The target was an aspartyl protease from Chryseobacterium, or possibly one domain of it.

Target sequence: MIRFYDENDPSIEVSGYEKMKLHLIDNYPAVEGSITVNGKEYSGYFGLDSGADDALTIASPYVRKNSLVNTMKTIGKATAQGSDGSVYEMPVVLCPSITFAHKFLYNVPITLSSSTEGIDASEKIAGFFGNAFLKRFNTIIDFKNQFIYFKLNKHLYSEF

Starting minibinder, 64 residues: MKFSIFGIKYDEEEPTLKFGGFIISLDTDEKTNQHFKAEDSDGDEYDVYFNLNKDKVIIRIEDA

Predicted complex (target, then binder):
Amino acid sequence: MIRFYDENDPSIEVSGYEKMKLHLIDNYPAVEGSITVNGKEYSGYFGLDSGADDALTIASPYVRKNSLVNTMKTIGKATAQGSDGSVYEMPVVLCPSITFAHKFLYNVPITLSSSTEGIDASEKIAGFFGNAFLKRFNTIIDFKNQFIYFKLNKHLYSEF
Amino acid sequence: MKFSIFGIKYDEEEPTLKFGGFIISLDTDEKTNQHFKAEDSDGDEYDVYFNLNKDKVIIRIEDA
């Protein structure tokens, strides 16, 4: 369904939203955020990819740089296929705490990538948030001024 | 500038928005405000709003 707004109406209402800087890194929209593991905070730029169904995948260089393997409880595994047809598994672990939009989300399943290609091998982006995480926020994106706004919604309580 | 978020694709070189098989042409000289429903892989629905003109490109996504 397509609707038209009154052109004189204020186009956005940002009361109750957390305002963040929108970064464009390799043409991906990204925000600053962090994960906390064993009381240590790991900060970085995190891409936004609501086309992905997971909560968060940490890029393989970031996994290695911070020695994240075996630091969190393994709760499953994700299967990926390389462009050469090779198949490999990556651990899905329970991340104790994520800081995003000045909010804390706890016990979030995250994937620790071992990919050597694509966005999950990025040297610039620490990880990518998928829709399982992002659906928890009403979102306003202002591309011209490079701001992004987040407000928790009813999906905060949804299972991952 | 090119990006993809919430299944919405934008390409500054081709002034269009592409969403769920829809193509929305941007009129750089006029304001365009549009509203769409979107659905994720879990079947949850969202309201997506576009506020577009030469001075702003704003996308708003809300739970339904």

The site centred on the target stretch from Asn138 to Lys144, with Asn131 and Lys135 on a neighbouring helix. Binder Val57, Ile59 and Ile61 paired backbone to backbone with target Phe143, Ile141 and Thr139, while binder Asp40, Asp42 and Asp44 formed salt bridges with target Lys135. All structures and outcomes here were computed, not measured. Each mutant was made from the best design so far, called the parent.

The first mutant changed binder His35 to Trp. The histidine had rested against target Arg3 and hydrogen-bonded to it, including through the backbone. The replacement was neutral for predicted affinity, and the parent stayed. Trp35 only grazed target Pro10, but binder Gly7 gained a backbone hydrogen bond to target Ser50. The Arg3 contacts were apparently dispensable or easily offset.

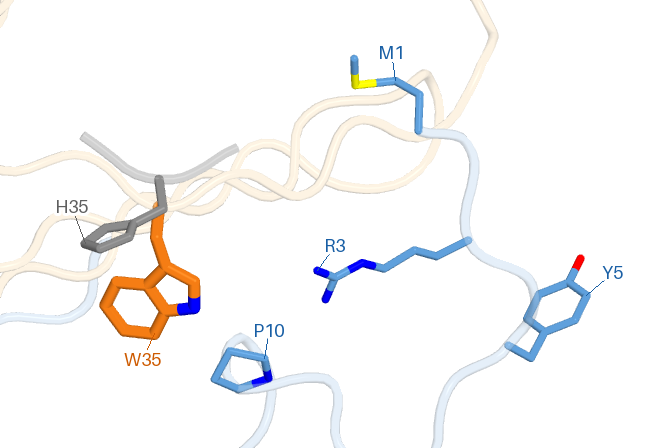
His35 to Trp near target Arg3, Tyr5 and Pro10, with the old side chain gray, the new one orange and target residues blue. Only one of the repeated predictions is pictured each time, with dashes for its possible hydrogen bonds; some don't hold up in repeat predictions, and the text doesn't count them.

Next came binder Ile61 to Ser, at a residue whose backbone had paired with target Thr139. This mutant's modelled binding fell far short of the parent's, and it was dropped. It could not be placed reliably on the target. Serine has the same backbone groups, so the branched, strand-favouring isoleucine probably helped hold them in position.

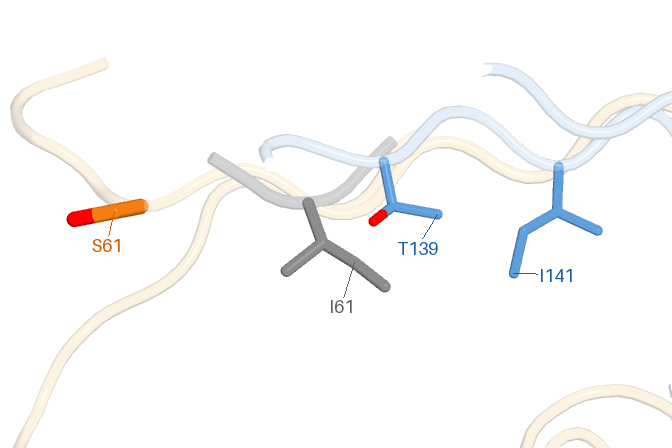
Ile61 to Ser, laid onto the parent's pose, beside target Thr139 and Ile141.

Binder Gly7 to Asp was paired with Asn51 to Thr. Gly7 had brushed target Ser50, and Asn51 target Tyr5 and Ile12. The sequence containing both was predicted to bind more tightly and became the parent. Asp7 made a backbone hydrogen bond to target Ser50, despite the like charge of target Asp49 nearby, and Thr51 met target Pro10. Binder Lys9 engaged target Tyr28 and binder Tyr10 paired with the backbone of target Asn27, while contacts with target Arg3 and Tyr5 thinned. Recruiting the binder's first strand may explain the gain, though neither replacement was tested alone.

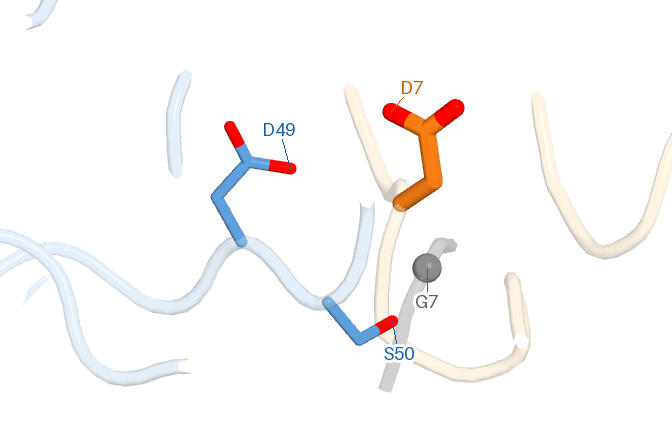
Gly7 to Asp beside target Asp49 and Ser50, with the old binder laid onto the new pose.

Binder Asn53 to Ser altered a residue in faint contact with target Asp9. The computed strength of binding persisted, and the parent was retained. Ser53 found no lasting partner, and binder Lys54 lost its backbone hydrogen bond to target Lys144, suggesting that neither contact mattered much.

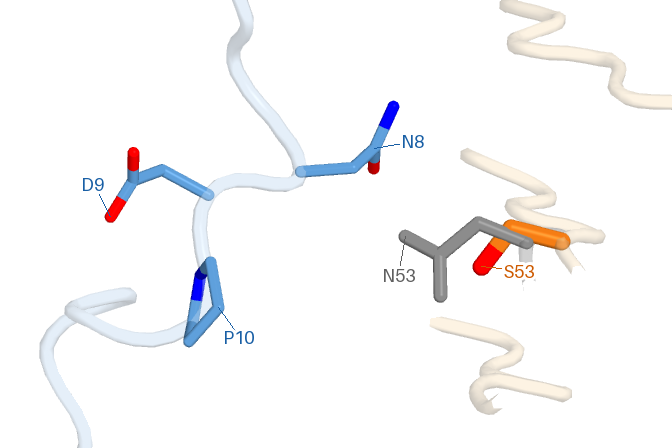
Asn53 to Ser near target Asn8, Asp9 and Pro10.

Binder Tyr10 to Phe came with Glu62 to Trp. Tyr10 had lain against target Leu24 while pairing with Asn27, and Glu62 against target Asn138. The replacements sharply reduced predicted affinity and were discarded. No trustworthy pose emerged to show whether the cause was the missing hydroxyl, the bulky indole on the pairing strand, or both.

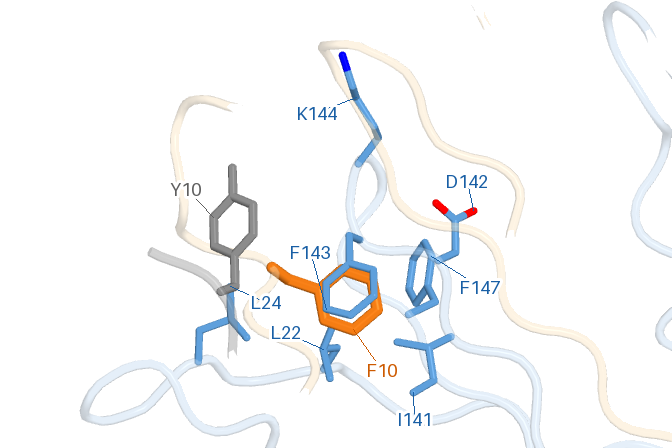
Tyr10 to Phe, laid onto the parent's pose, among target residues including Leu22, Leu24 and Phe143.

Binder Asp11 to Asn removed a charge from a residue that had just reached target Asn27. This mutant outperformed the parent in modelled binding and took its place. Asn11 settled against Asn27, and binder Asp7 no longer sat close to target Asp49. A neutral amide of similar size probably suited a patch with an acidic residue nearby.

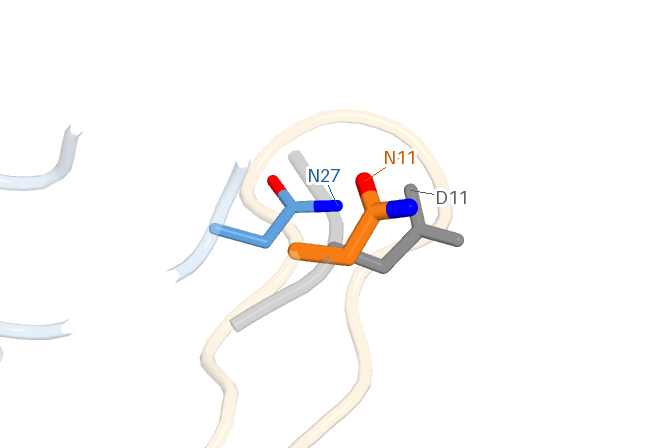
Asp11 to Asn beside target Asn27.

The next mutant combined binder Ile8 to Val, Tyr10 to Gln, Lys56 to Arg and Asp63 to Glu. Ile8 had touched target Pro29 and Phe143; Tyr10, target Leu24, Asn27 and Phe143; Lys56, target Asp9 and Ser11; and Asp63, target Asn138, Asn153 and Lys154. This sequence was expected to bind far more loosely and was set aside. Glu63 kept most of the old contacts, and Arg56 formed a salt bridge with target Asp142. Val8 and Gln10, however, gave up the hydrophobic packing and the backbone pairing with Asn27, which seemed the likeliest cause.

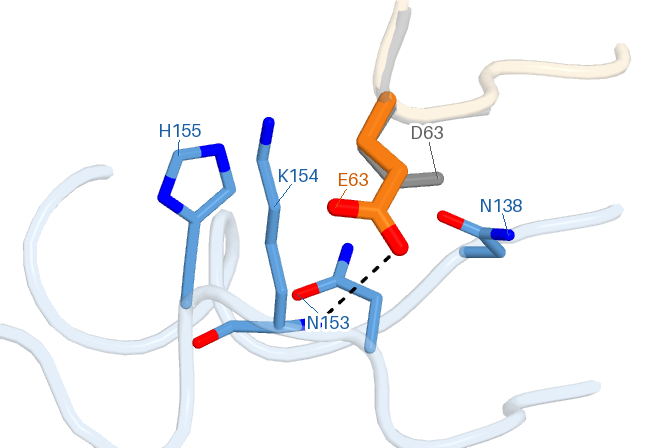
Asp63 to Glu among target Asn138, Asn153, Lys154 and His155.

Binder Ile5 to Leu was tried with Lys56 to Asp. Ile5 had skimmed target Ser50 and Asn131, while Lys56 held a salt bridge to target Asp9 and a hydrogen bond to Ser11. Predicted binding strength held about level, so the parent stood. Leu5 remained peripheral, and Asp56 only grazed target Lys144. The salt bridge was perhaps worth little, or was balanced by renewed binder contacts with target Tyr5 and Lys144.

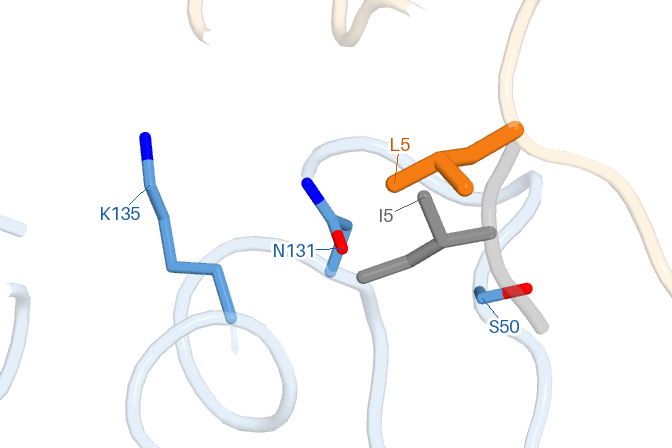
Ile5 to Leu near target Ser50, Asn131 and Lys135.

Another mutant carried binder Glu12 to Leu, Asp44 to Tyr, Asp55 to Asn and Glu62 to Val. Glu12 and Asp55 had brushed target Gln146 and Lys144 respectively, Asp44 had bridged to target Lys135 and touched His155, and Glu62 had met target Asn138. The replacements greatly reduced computed affinity and were not kept. Tyr44 lay against target Lys135, His155 and Ser158, but the salt bridges from binder positions 40 and 44 were gone, as was the packing of binder Ile8. Those losses plausibly drove the decline, although no single replacement could be blamed.

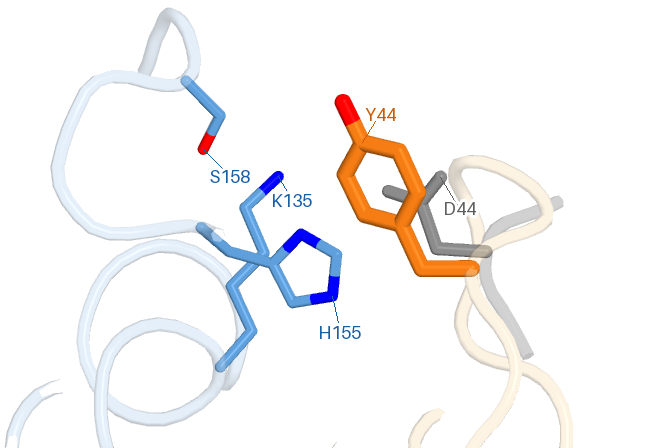
Asp44 to Tyr beside target Lys135, His155 and Ser158.

Binder Tyr46 to Leu exchanged a ring that had rested on target His155. The mutant underperformed the parent in predicted binding and was dropped. Leu46 made no consistent contact, and binder Ile8 slipped off target Pro29. Leucine probably lacked the reach and flat face needed to meet the histidine.

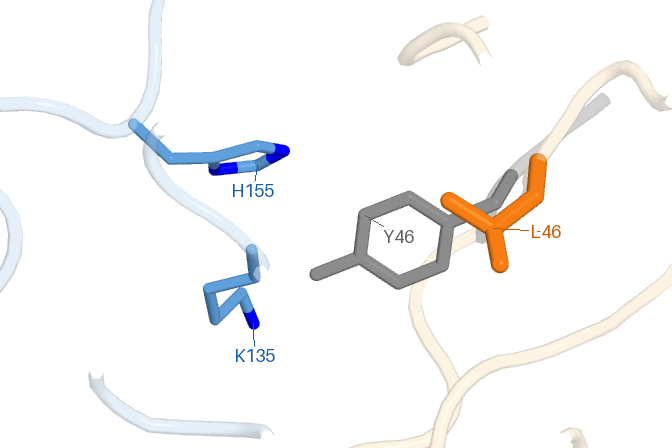
Tyr46 to Leu near target Lys135 and His155.

Binder Asp40 to Phe changed a residue that had hydrogen-bonded to target Asn131 and formed a salt bridge with Lys135. The sequence containing it bound more loosely in the prediction, and the parent remained. Phe40 lay against both target residues, and new hydrogen bonds appeared elsewhere, but these apparently could not make up for the carboxylate's polar interactions.

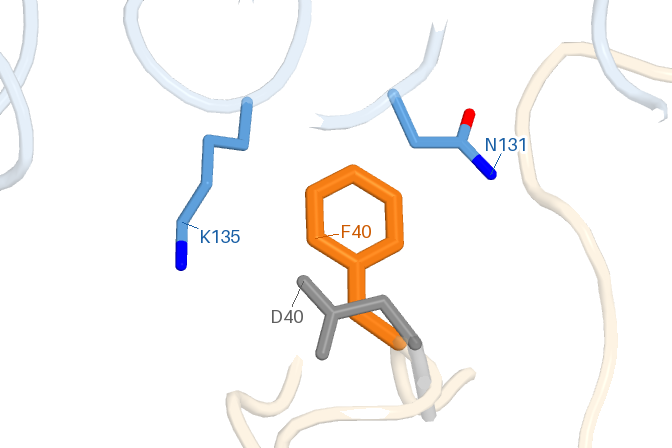
Asp40 to Phe beside target Asn131 and Lys135.

Binder Ile5 to Leu, Asp7 to Gly, Asn11 to Asp and Val57 to Pro were then combined. Ile5 had skimmed target Ser50 and Asn131, Asp7 had bonded to target Ser50, Asn11 had touched target Asn27, and Val57 had paired with target Phe143 while touching Lys144. Modelled binding strength shrank markedly, and the mutant was discarded. The pose shifted: Leu5 reached target Leu48 and Ile141, but positions 7 and 11 largely disengaged, and binder Ile8 and Leu17 left Phe143. Pro57 kept a backbone hydrogen bond to Phe143, though proline can only accept one. Strain in that strand and the reversal of earlier replacements may both have contributed.

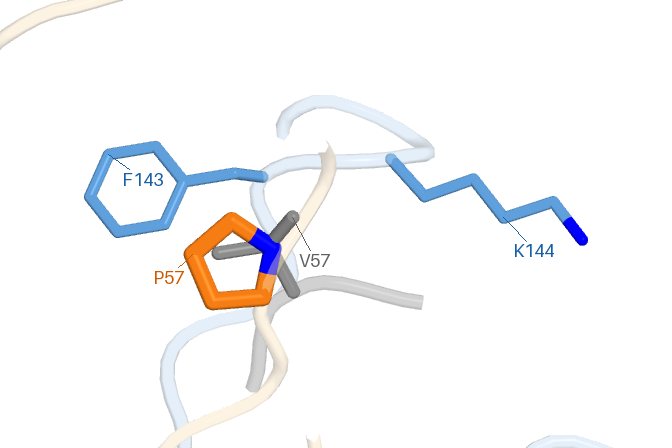
Val57 to Pro beside target Phe143 and Lys144.

Binder Ile5 to Leu and Lys56 to Asp returned alongside Ile23 to Leu and Asn53 to Asp. Ile5 had lightly touched target Ser50 and Asn131, Lys56 had engaged target Asp9 and Ser11, and the other two had no stable partner. The replacements enhanced predicted affinity, giving a new parent. Leu5 just reached target Asn131 and Asp56 target Lys144, while binder Leu23 and Asp53 stayed off the interface, so contacts did not explain the gain. Since the returning pair had been neutral, one or both additions presumably mattered, alone or together with that pair.

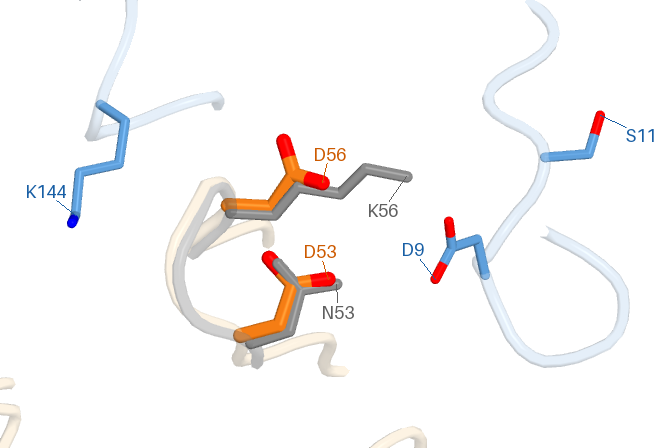
Lys56 to Asp and Asn53 to Asp near target Asp9, Ser11 and Lys144.

Binder Lys18 to Asn affected a second-strand residue with no regular target contact. The mutant's computed binding trailed the parent's, and it was not kept. The contacts were unchanged and offered no explanation, though asparagine's low preference for strands may have unsettled the fold.

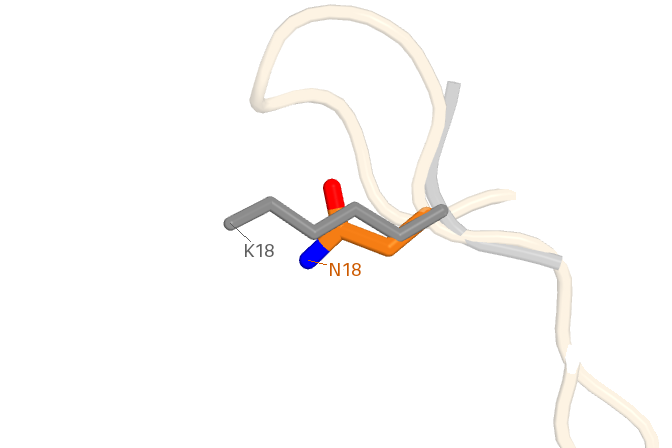
Lys18 to Asn, with no target residue close enough to draw.

Binder Phe3 to Leu was then tried together with Lys18 to Asn; neither original residue had steadily touched the target. This sequence was predicted to bind far more loosely and was dropped. Both positions stayed clear of the target, yet binder Ile8 lost target Pro29 and Phe143, and binder Lys9 lost target Asn27, even as contacts with target Lys144 formed. The decline exceeded that of Lys18 to Asn alone, suggesting that Phe3 helped support the first strand from within the binder.

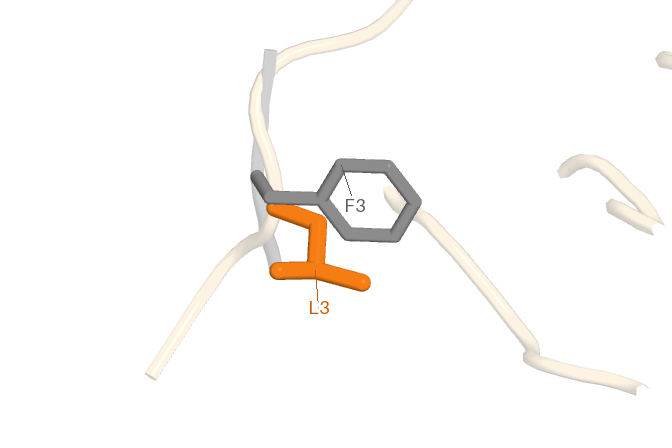
Phe3 to Leu, with no target residue close enough to draw.

Binder Lys9 to Glu, Glu45 to Ile, Tyr46 to Lys and Asp53 to Asn came together. Lys9 had touched target Asn27 and hydrogen-bonded to Tyr28, Tyr46 had rested on target His155, and the others had no lasting contact. The expected strength of binding shrank, and the parent stayed. Glu9 kept its packing without the hydrogen bond, Lys46 only brushed target Lys135, Asn153 and His155, and binder Asp40 lost its salt bridge. A positive charge beside Lys135 may have hurt, but its effect was not isolated.

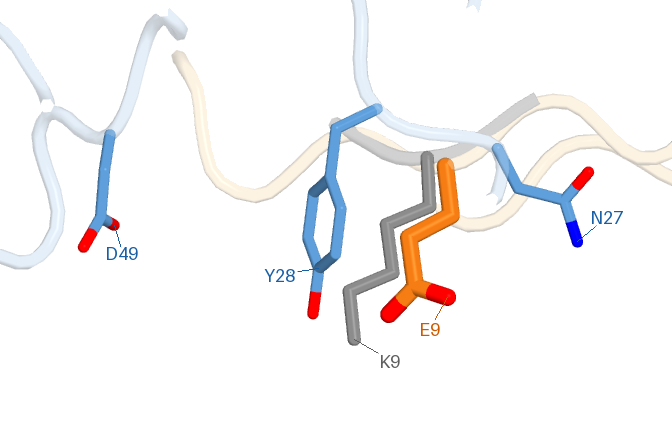
Lys9 to Glu near target Asn27, Tyr28 and Asp49.

The best design, predicted to bind far better than the start, carried Ile5 to Leu, Gly7 to Asp, Asp11 to Asn, Ile23 to Leu, Asn51 to Thr, Asn53 to Asp and Lys56 to Asp.

Final sequence: MKFSLFDIKYNEEEPTLKFGGFLISLDTDEKTNQHFKAEDSDGDEYDVYFTLDKDDVIIRIEDA

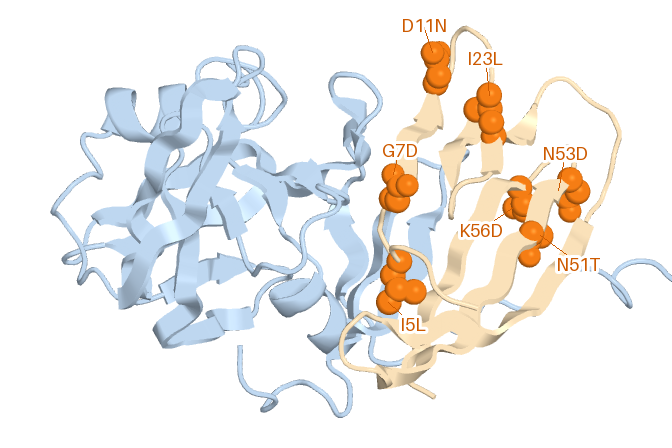
The final complex, with the target pale blue, the binder pale orange and side chains that differ from the start as orange spheres.

The predictions favoured a binder that held three neighbouring patches. Along target Thr139 to Phe143, they favoured a paired strand with branched hydrophobic residues at binder positions 57, 59 and 61. Around target Leu24, Asn27, Pro29 and Phe143, they favoured the binder's first strand, with a full-sized hydrophobe at 8, lysine at 9, tyrosine at 10 and a neutral amide at 11. At target Lys135 they favoured carboxylates at binder positions 40, 42 and 44, with an aromatic ring at 46 against target His155.

Single replacements supported these preferences at binder positions 11, 40, 46 and 61; the rest were inferred from contacts or combined changes. Binder positions 5, 35, 53 and 56 tolerated some variation. The predictions argued against serine at 61 and possibly proline at 57, against trading the acidic cluster for aromatic bulk, and against assuming that binder Phe3 and Lys18 were free to change because they lay off the interface.